# Interface mutations in an antibody Fv against a MoaD/ThiS family protein

## The starting design

The starting design was a 226-residue antibody Fv modelled against a MoaD/ThiS family protein from Actinomycetes.

Target sequence: MPHLIVPGSWHNVTSGKVRSELPAANLRELLDTFVRSHPEAGYRLYSPAGELLPYHLFLVDGEQVPRTTPADDVELAPGSRVEIIAPLAGG

Starting design: VH: QVQLVQSGAEVKKPGASVKVSCKAFGYNFTRSIIHWVRQAPGQGLEWVGWIVIKIDATNYAQKFQGRVTMTRDTSISTAYMELSRLRSDDTAVYYCARTDITDDTEMIWGQGTMVTVSS VL: DIQMTQSPSSVSASVGDRVTIACRASESIYDDLNWYQQRPGKAPQLLIYAANFLASGVPSRFSGSGSGTDFTLTINSLQPEDFATYYCQQSYGESMTFGGGTKLEIK

Binder residues are labelled heavy or light, and numbering is sequential along each chain. All structures and changes in binding were computed, and none was checked by experiment.

Heavy CDR-H3 lay along target I5, G8 and S9, while CDR-H2 covered target strand residues L57, L59 and I85. Light CDR-L1 and CDR-L2 faced target helix residues H11, N12, Y43 and R44, and CDR-L3 reached target Y55. Both chains met the target's C-terminal tail around L88 and A89. Each design was compared with the working design, the best one up to that point.

## The rim of the interface

The first design combined light E94L + light M96D in CDR-L3, where the glutamate had rested on target Y55 and the methionine on target L88 and A89. Computed binding was essentially unchanged, and the starting design was kept. Light L94 lay against target P54 and Y55, while light D96 retained only target L88. A gain at one position may have offset a loss at the other.

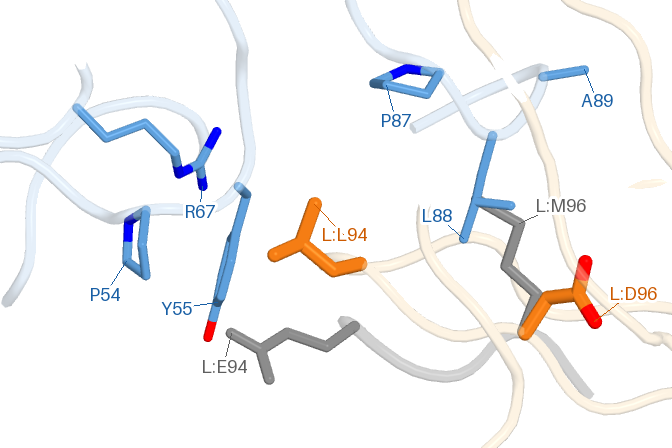
Light E94L + light M96D, with old side chains in gray, new ones in orange, and target residues including P54, Y55, L88 and A89 in blue. Dashes in these pictures mark polar contacts in a single prediction; the text follows the consensus of the predictions, so the two can differ.

Heavy R31I + light F53Y replaced an arginine that paired with target E83 but sat near the like charge of target R81, and a phenylalanine that covered target H11 and N12. The pair was expected neither to help nor to hurt, and was not retained. Heavy I31 had no lasting contact, and light Y53 kept the same partners as before. Losing the salt bridge may have been balanced by relief of the repulsion.

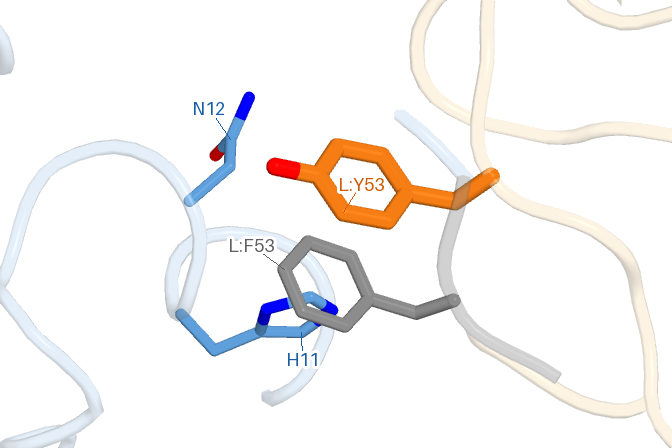
Light F53Y beside target H11 and N12.

## CDR-H3 and the target's N-terminal segment

Heavy D104R altered an aspartate that hydrogen-bonded to the backbone of target G8 and S9 and to the S9 side chain. It was predicted to weaken binding greatly and was dropped. The model could not place this design reliably, so no new contacts could be assigned. A long, positive side chain probably could not replace a compact hydrogen-bond acceptor at this loop.

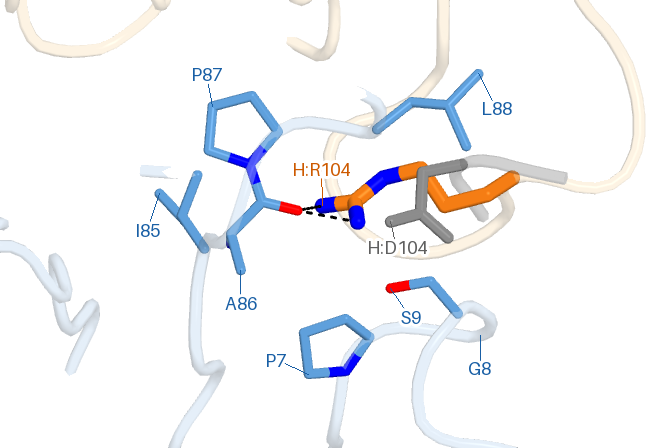
Heavy D104R with target P7, G8, S9 and I85 to L88.

The next design carried heavy T102I + light F53N. The threonine had touched target I5 and E83 and shared a backbone hydrogen bond with target G8; the phenylalanine had lain over target H11 and N12. Computed binding went up, and this became the working design. Heavy I102 kept the backbone bond and packed against target I5 and V6, while light N53 and light N52 both hydrogen-bonded to target N12. A nonpolar residue plausibly suited the first patch and a polar one the second, although their contributions were not separated.

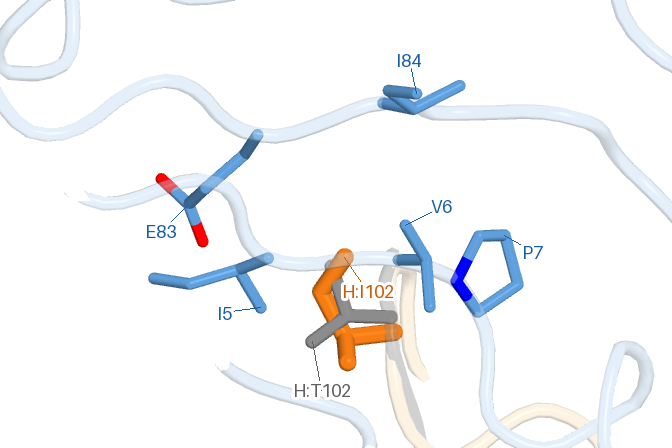
Heavy T102I among target I5, V6, P7, E83 and I84.

## The light-chain loops and CDR-H3

Light S91G removed a CDR-L3 side chain that only grazed target L88 in the working design. The mutation was expected to enhance affinity markedly and was carried forward. Light G91 itself made only faint contact with target L88 and A89. However, heavy W47 and W50 now packed against target L88, and heavy H35 bonded to the backbone of target P87, while heavy H35 and light M96 lost contact with target A89. The extra room or backbone freedom probably let the tail settle against the heavy chain.

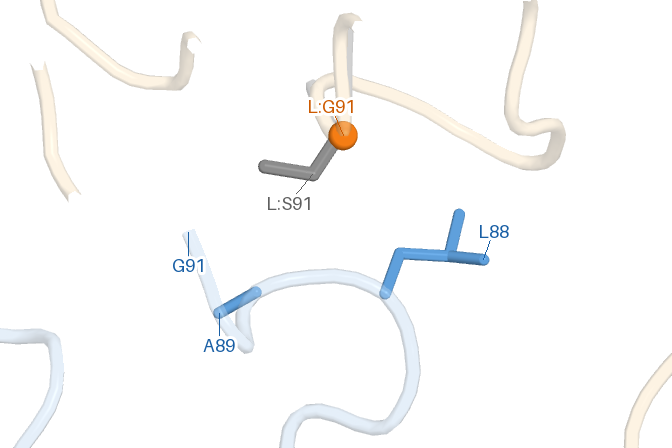
Light S91G near target L88, A89 and G91.

In heavy I102V + light D31L, the isoleucine had contacted target I5, V6 and E83, and the aspartate had hydrogen-bonded to target N12 and Y43 and formed a salt bridge with target R44. This design was expected to be a weaker binder and was set aside. Heavy V102 kept its backbone bond but packed only against target I5, and light L31 merely brushed target N12, V13 and Y43. Reduced packing, lost polar bonds or both could have been responsible.

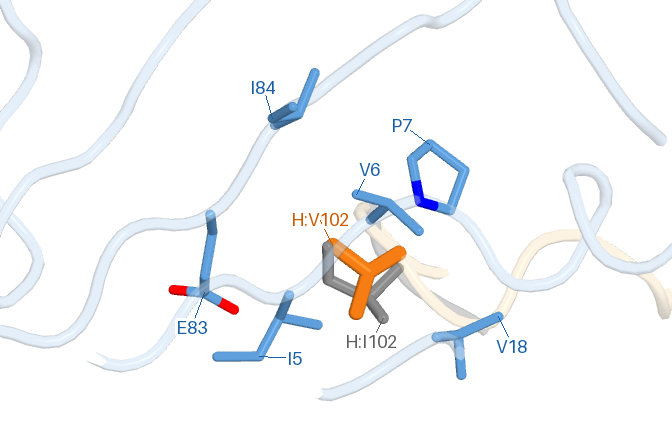
Heavy I102V with nearby target residues, including I5, V6 and E83.

Light S95Q lengthened a residue in marginal contact with target L88. Computed binding went down, so the serine stayed. The glutamine found no stable partner, and although light D32 gained contact with target A89, heavy H35 lost its bond to target P87 and heavy W47 its contact with target L88. The effect was probably indirect, through the seating of the tail.

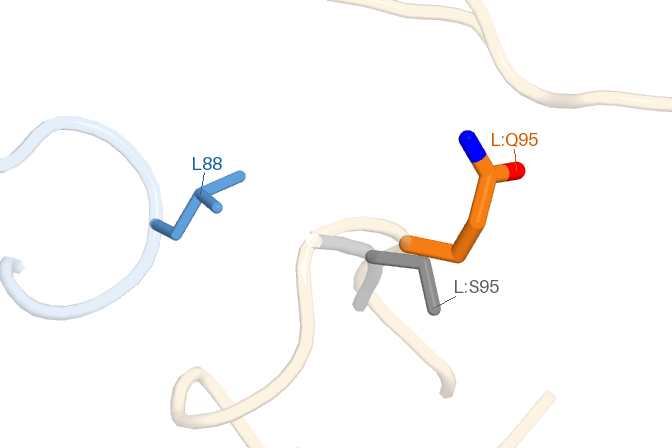
Light S95Q next to target L88.

Heavy D104S + light D31T exchanged two aspartates. The heavy one had bonded to target G8 and S9 and touched target G90, and the light one had engaged target N12, Y43 and R44. The combination was expected to reduce affinity sharply and was not kept. Heavy S104 only skimmed target S9, as light T31 did target N12 and R44, and the salt bridge from heavy R31 to target E83 also disappeared. Short, neutral hydroxyl side chains apparently could not sustain the carboxylates' bonds, though the cost of each mutation was unresolved.

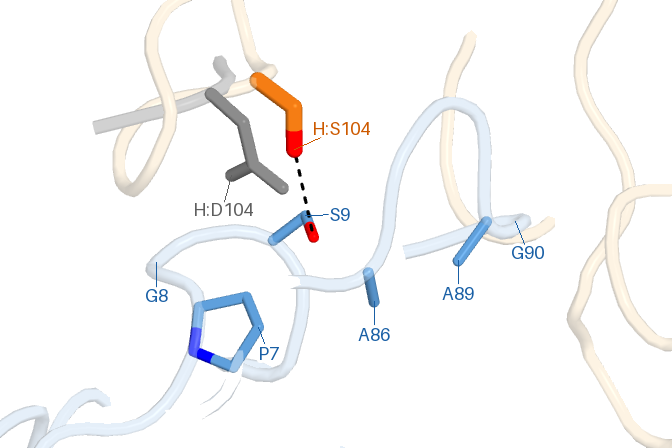
Heavy D104S with target P7, G8, S9, A86, A89 and G90.

## CDR-H2 and the target's strands

Heavy I55D put a charge where isoleucine had rested against target L57 and Q64. It was predicted to weaken binding, and the working design stood. The aspartate reached the same residues and heavy K54 gained a bond to the backbone of target G62, but heavy H35, W47 and W50 lost contacts with target P87, L88 and L57, respectively. Shielding a carboxylate from water beside a leucine was probably unfavorable.

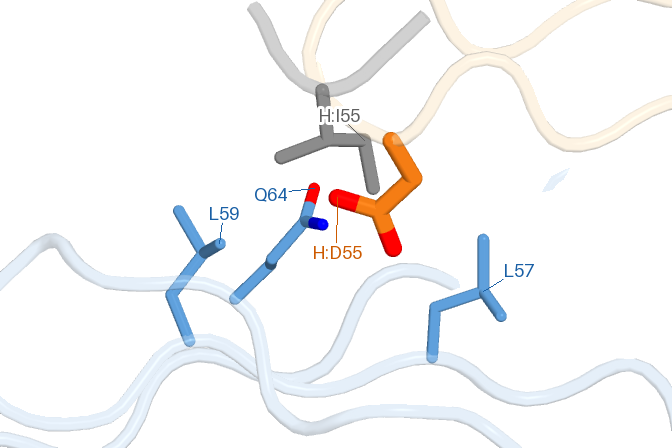
Heavy I55D facing target L57, L59 and Q64.

## The C-terminal tail and its surroundings

Heavy E106D + light E94D shortened two acidic residues, the first without a consistent target contact and the second lying on target Y55. The pair was predicted to strengthen binding, and both mutations entered the working design. Light D94 stayed on target Y55, while heavy D106 came just within reach of the terminal target G91. Heavy M107 gained a backbone hydrogen bond to that glycine, and heavy T105 lost contact with target G8. A closer hold on the end of the tail was a plausible explanation, but neither mutation was tested alone.

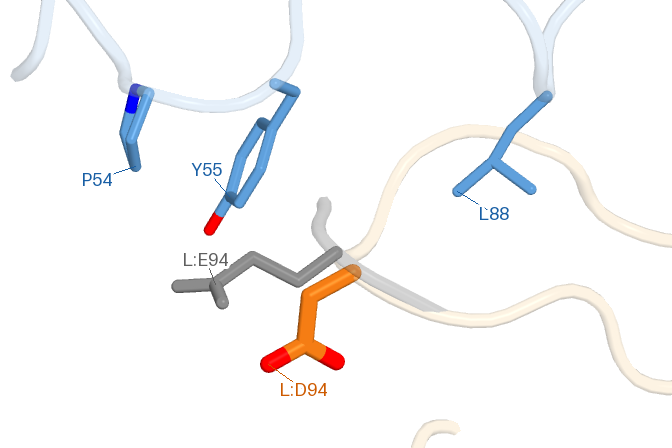
Light E94D with target P54, Y55 and L88.

Light Y30W + light G91Y enlarged both a tyrosine that lay against target Y43 and the glycine bordering target L88 and A89. Computed binding went down steeply, and the pair was discarded. Light W30 still met target Y43 and light Y91 packed against target L88, but heavy H35, W47 and D104 lost contacts with target P87, L88 and G90, respectively. The new tyrosine probably displaced the tail, although the tryptophan may have added to the cost.

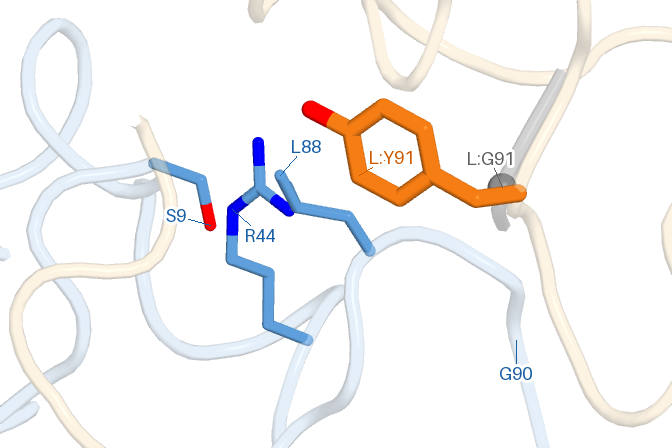
Light G91Y among target S9, R44, L88 and G90.

Light N34F + light D94G replaced an asparagine bonded to the backbone of target G90 and the aspartate on target Y55. This design was expected to be a much weaker binder and went no further. Light F34 touched target L88 but could not supply the hydrogen bond, and light G94 scarcely reached target Y55. Heavy D104 also lost its hold on target G90 and G91. A loosened tail was a likely cause, perhaps compounded by the thinner contact with target Y55.

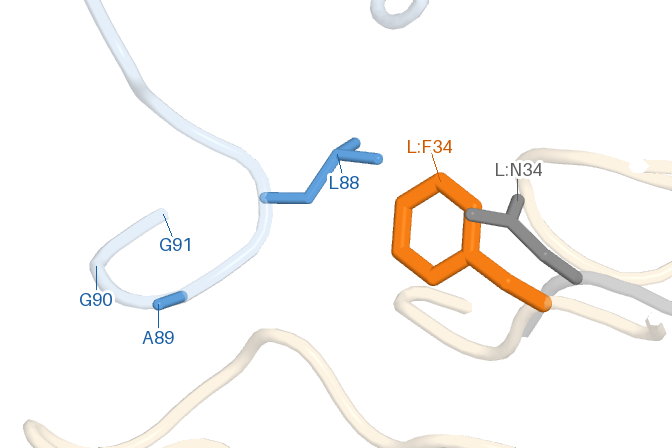
Light N34F beside target L88, A89, G90 and G91.

## Loops facing the target's helices, tail and strands

Light Y30F removed the hydroxyl from the ring that contacted target Y43. Predicted affinity stayed about level, and the tyrosine was retained. The phenylalanine packed against the same residue, suggesting that the hydroxyl contributed little.

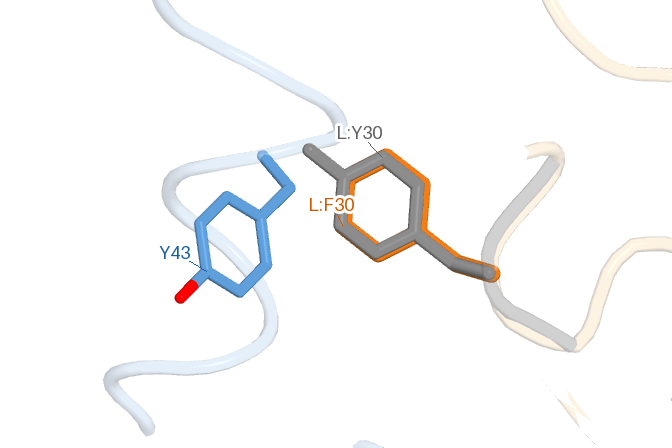
Light Y30F against target Y43.

Heavy D104P + light Y30F paired that change beside target Y43 with replacement of the aspartate, which by then linked target G8 and S9 with target G90 and G91. It was expected to hurt binding severely and was rejected. Light F30 again met target Y43. Heavy P104 touched target G8 and S9 without hydrogen bonds, and heavy M107 lost its bond to target G91. Because light Y30F alone had been neutral, the loss pointed to the proline, which has neither a carboxylate nor a backbone NH.

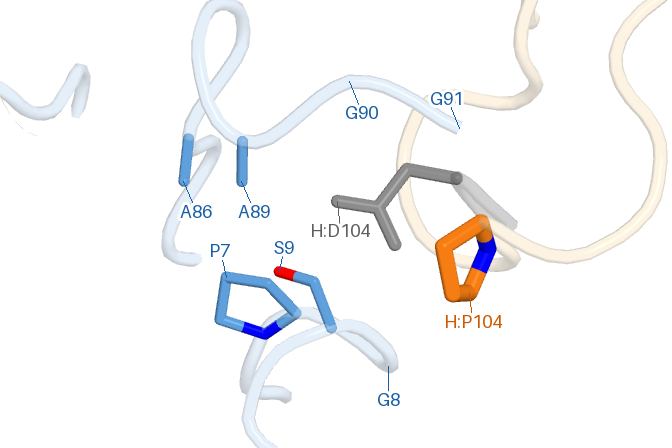
Heavy D104P with target residues including G8, S9, G90 and G91.

Heavy D106N + light G91W changed two residues with only glancing contacts, the aspartate with target G91 and the glycine with target L88 and A89. The mutations were expected to reduce affinity and were not adopted. Light W91 reached target S9, R44 and L88, whereas heavy N106 had no persistent partner. Light D32 and Y36 gained hydrogen bonds, but heavy H35, D104 and M107 lost tail contacts. The added light-chain contacts apparently did not make up for those losses, which could have arisen from either mutation.

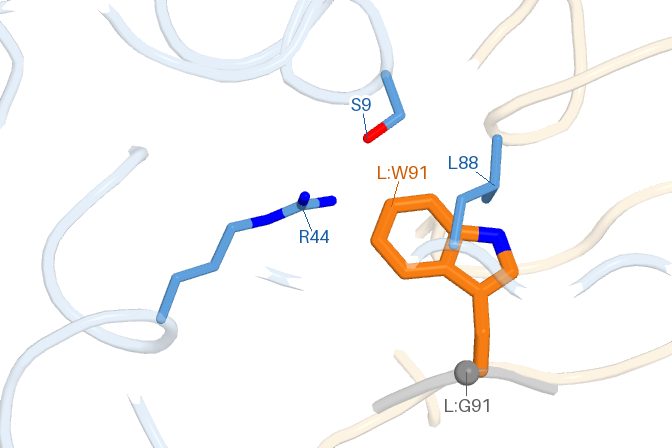
Light G91W with target S9, R44 and L88.

Heavy I55H + light A50T altered the isoleucine on target L57 and Q64 and an alanine whose backbone bonded to target N12. Computed binding went down, leaving the working design unchanged. Heavy H55 kept the old contacts and added target L59 and a bond to the backbone of target F58; light T50 kept its bond and added target S9. Elsewhere, some contacts formed and others broke, including that of heavy W47 with target L88. The contacts did not clearly explain the result.

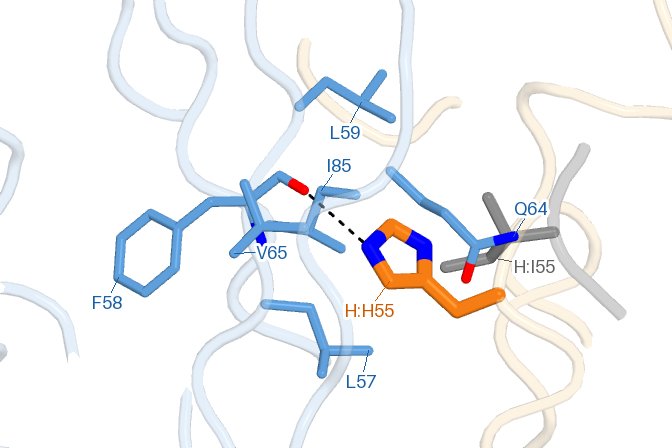
Heavy I55H near target residues including L57, F58, L59 and Q64.

## The complete interface

The best design of the series carried heavy T102I + heavy E106D + light F53N + light S91G + light E94D. It was expected to be a far stronger binder than the starting design, and its interface was modelled with confidence.

Final design: VH: QVQLVQSGAEVKKPGASVKVSCKAFGYNFTRSIIHWVRQAPGQGLEWVGWIVIKIDATNYAQKFQGRVTMTRDTSISTAYMELSRLRSDDTAVYYCARTDIIDDTDMIWGQGTMVTVSS VL: DIQMTQSPSSVSASVGDRVTIACRASESIYDDLNWYQQRPGKAPQLLIYAANNLASGVPSRFSGSGSGTDFTLTINSLQPEDFATYYCQQGYGDSMTFGGGTKLEIK

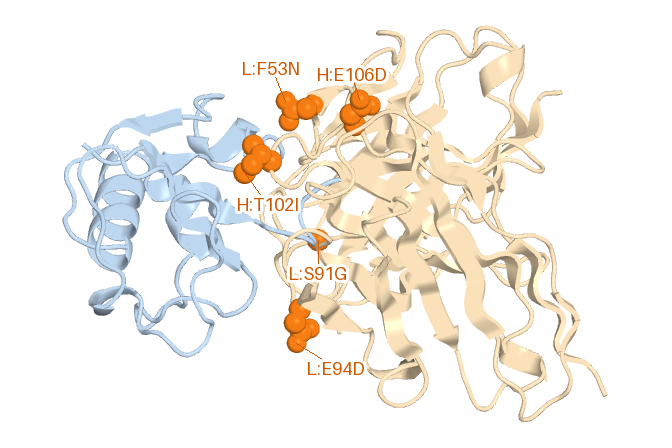
The whole final complex, with the target in pale blue, the binder in pale orange, and side chains that differ from the start as orange spheres.

The predictions favored a binder that held both the target's G8–S9 loop and its C-terminal tail. Aspartate at heavy 104 linked the two, and every design that replaced it had much weaker computed binding. Glycine at light 91 gave the clearest predicted gain, apparently by letting target P87 and L88 settle against heavy H35, W47 and W50. Light N34 and heavy M107 supplied hydrogen bonds at the end of the tail.

Around this core, the preferred designs placed isoleucine at heavy 102 and heavy 55 against nonpolar target residues, and light D31 and N53 against the polar helices. Aspartates at heavy 106 and light 94 were favored as a pair. Light 30 accepted tyrosine or phenylalanine, and heavy 31 and light 96 tolerated change in the combinations tried.

The predictions argued against bulky residues at light 91, a long side chain at light 95, a negative charge at heavy 55, and combinations that removed the polar groups at light 31 or light 34. Overall, they favored keeping the tail seated against the heavy chain over adding contacts that disturbed it.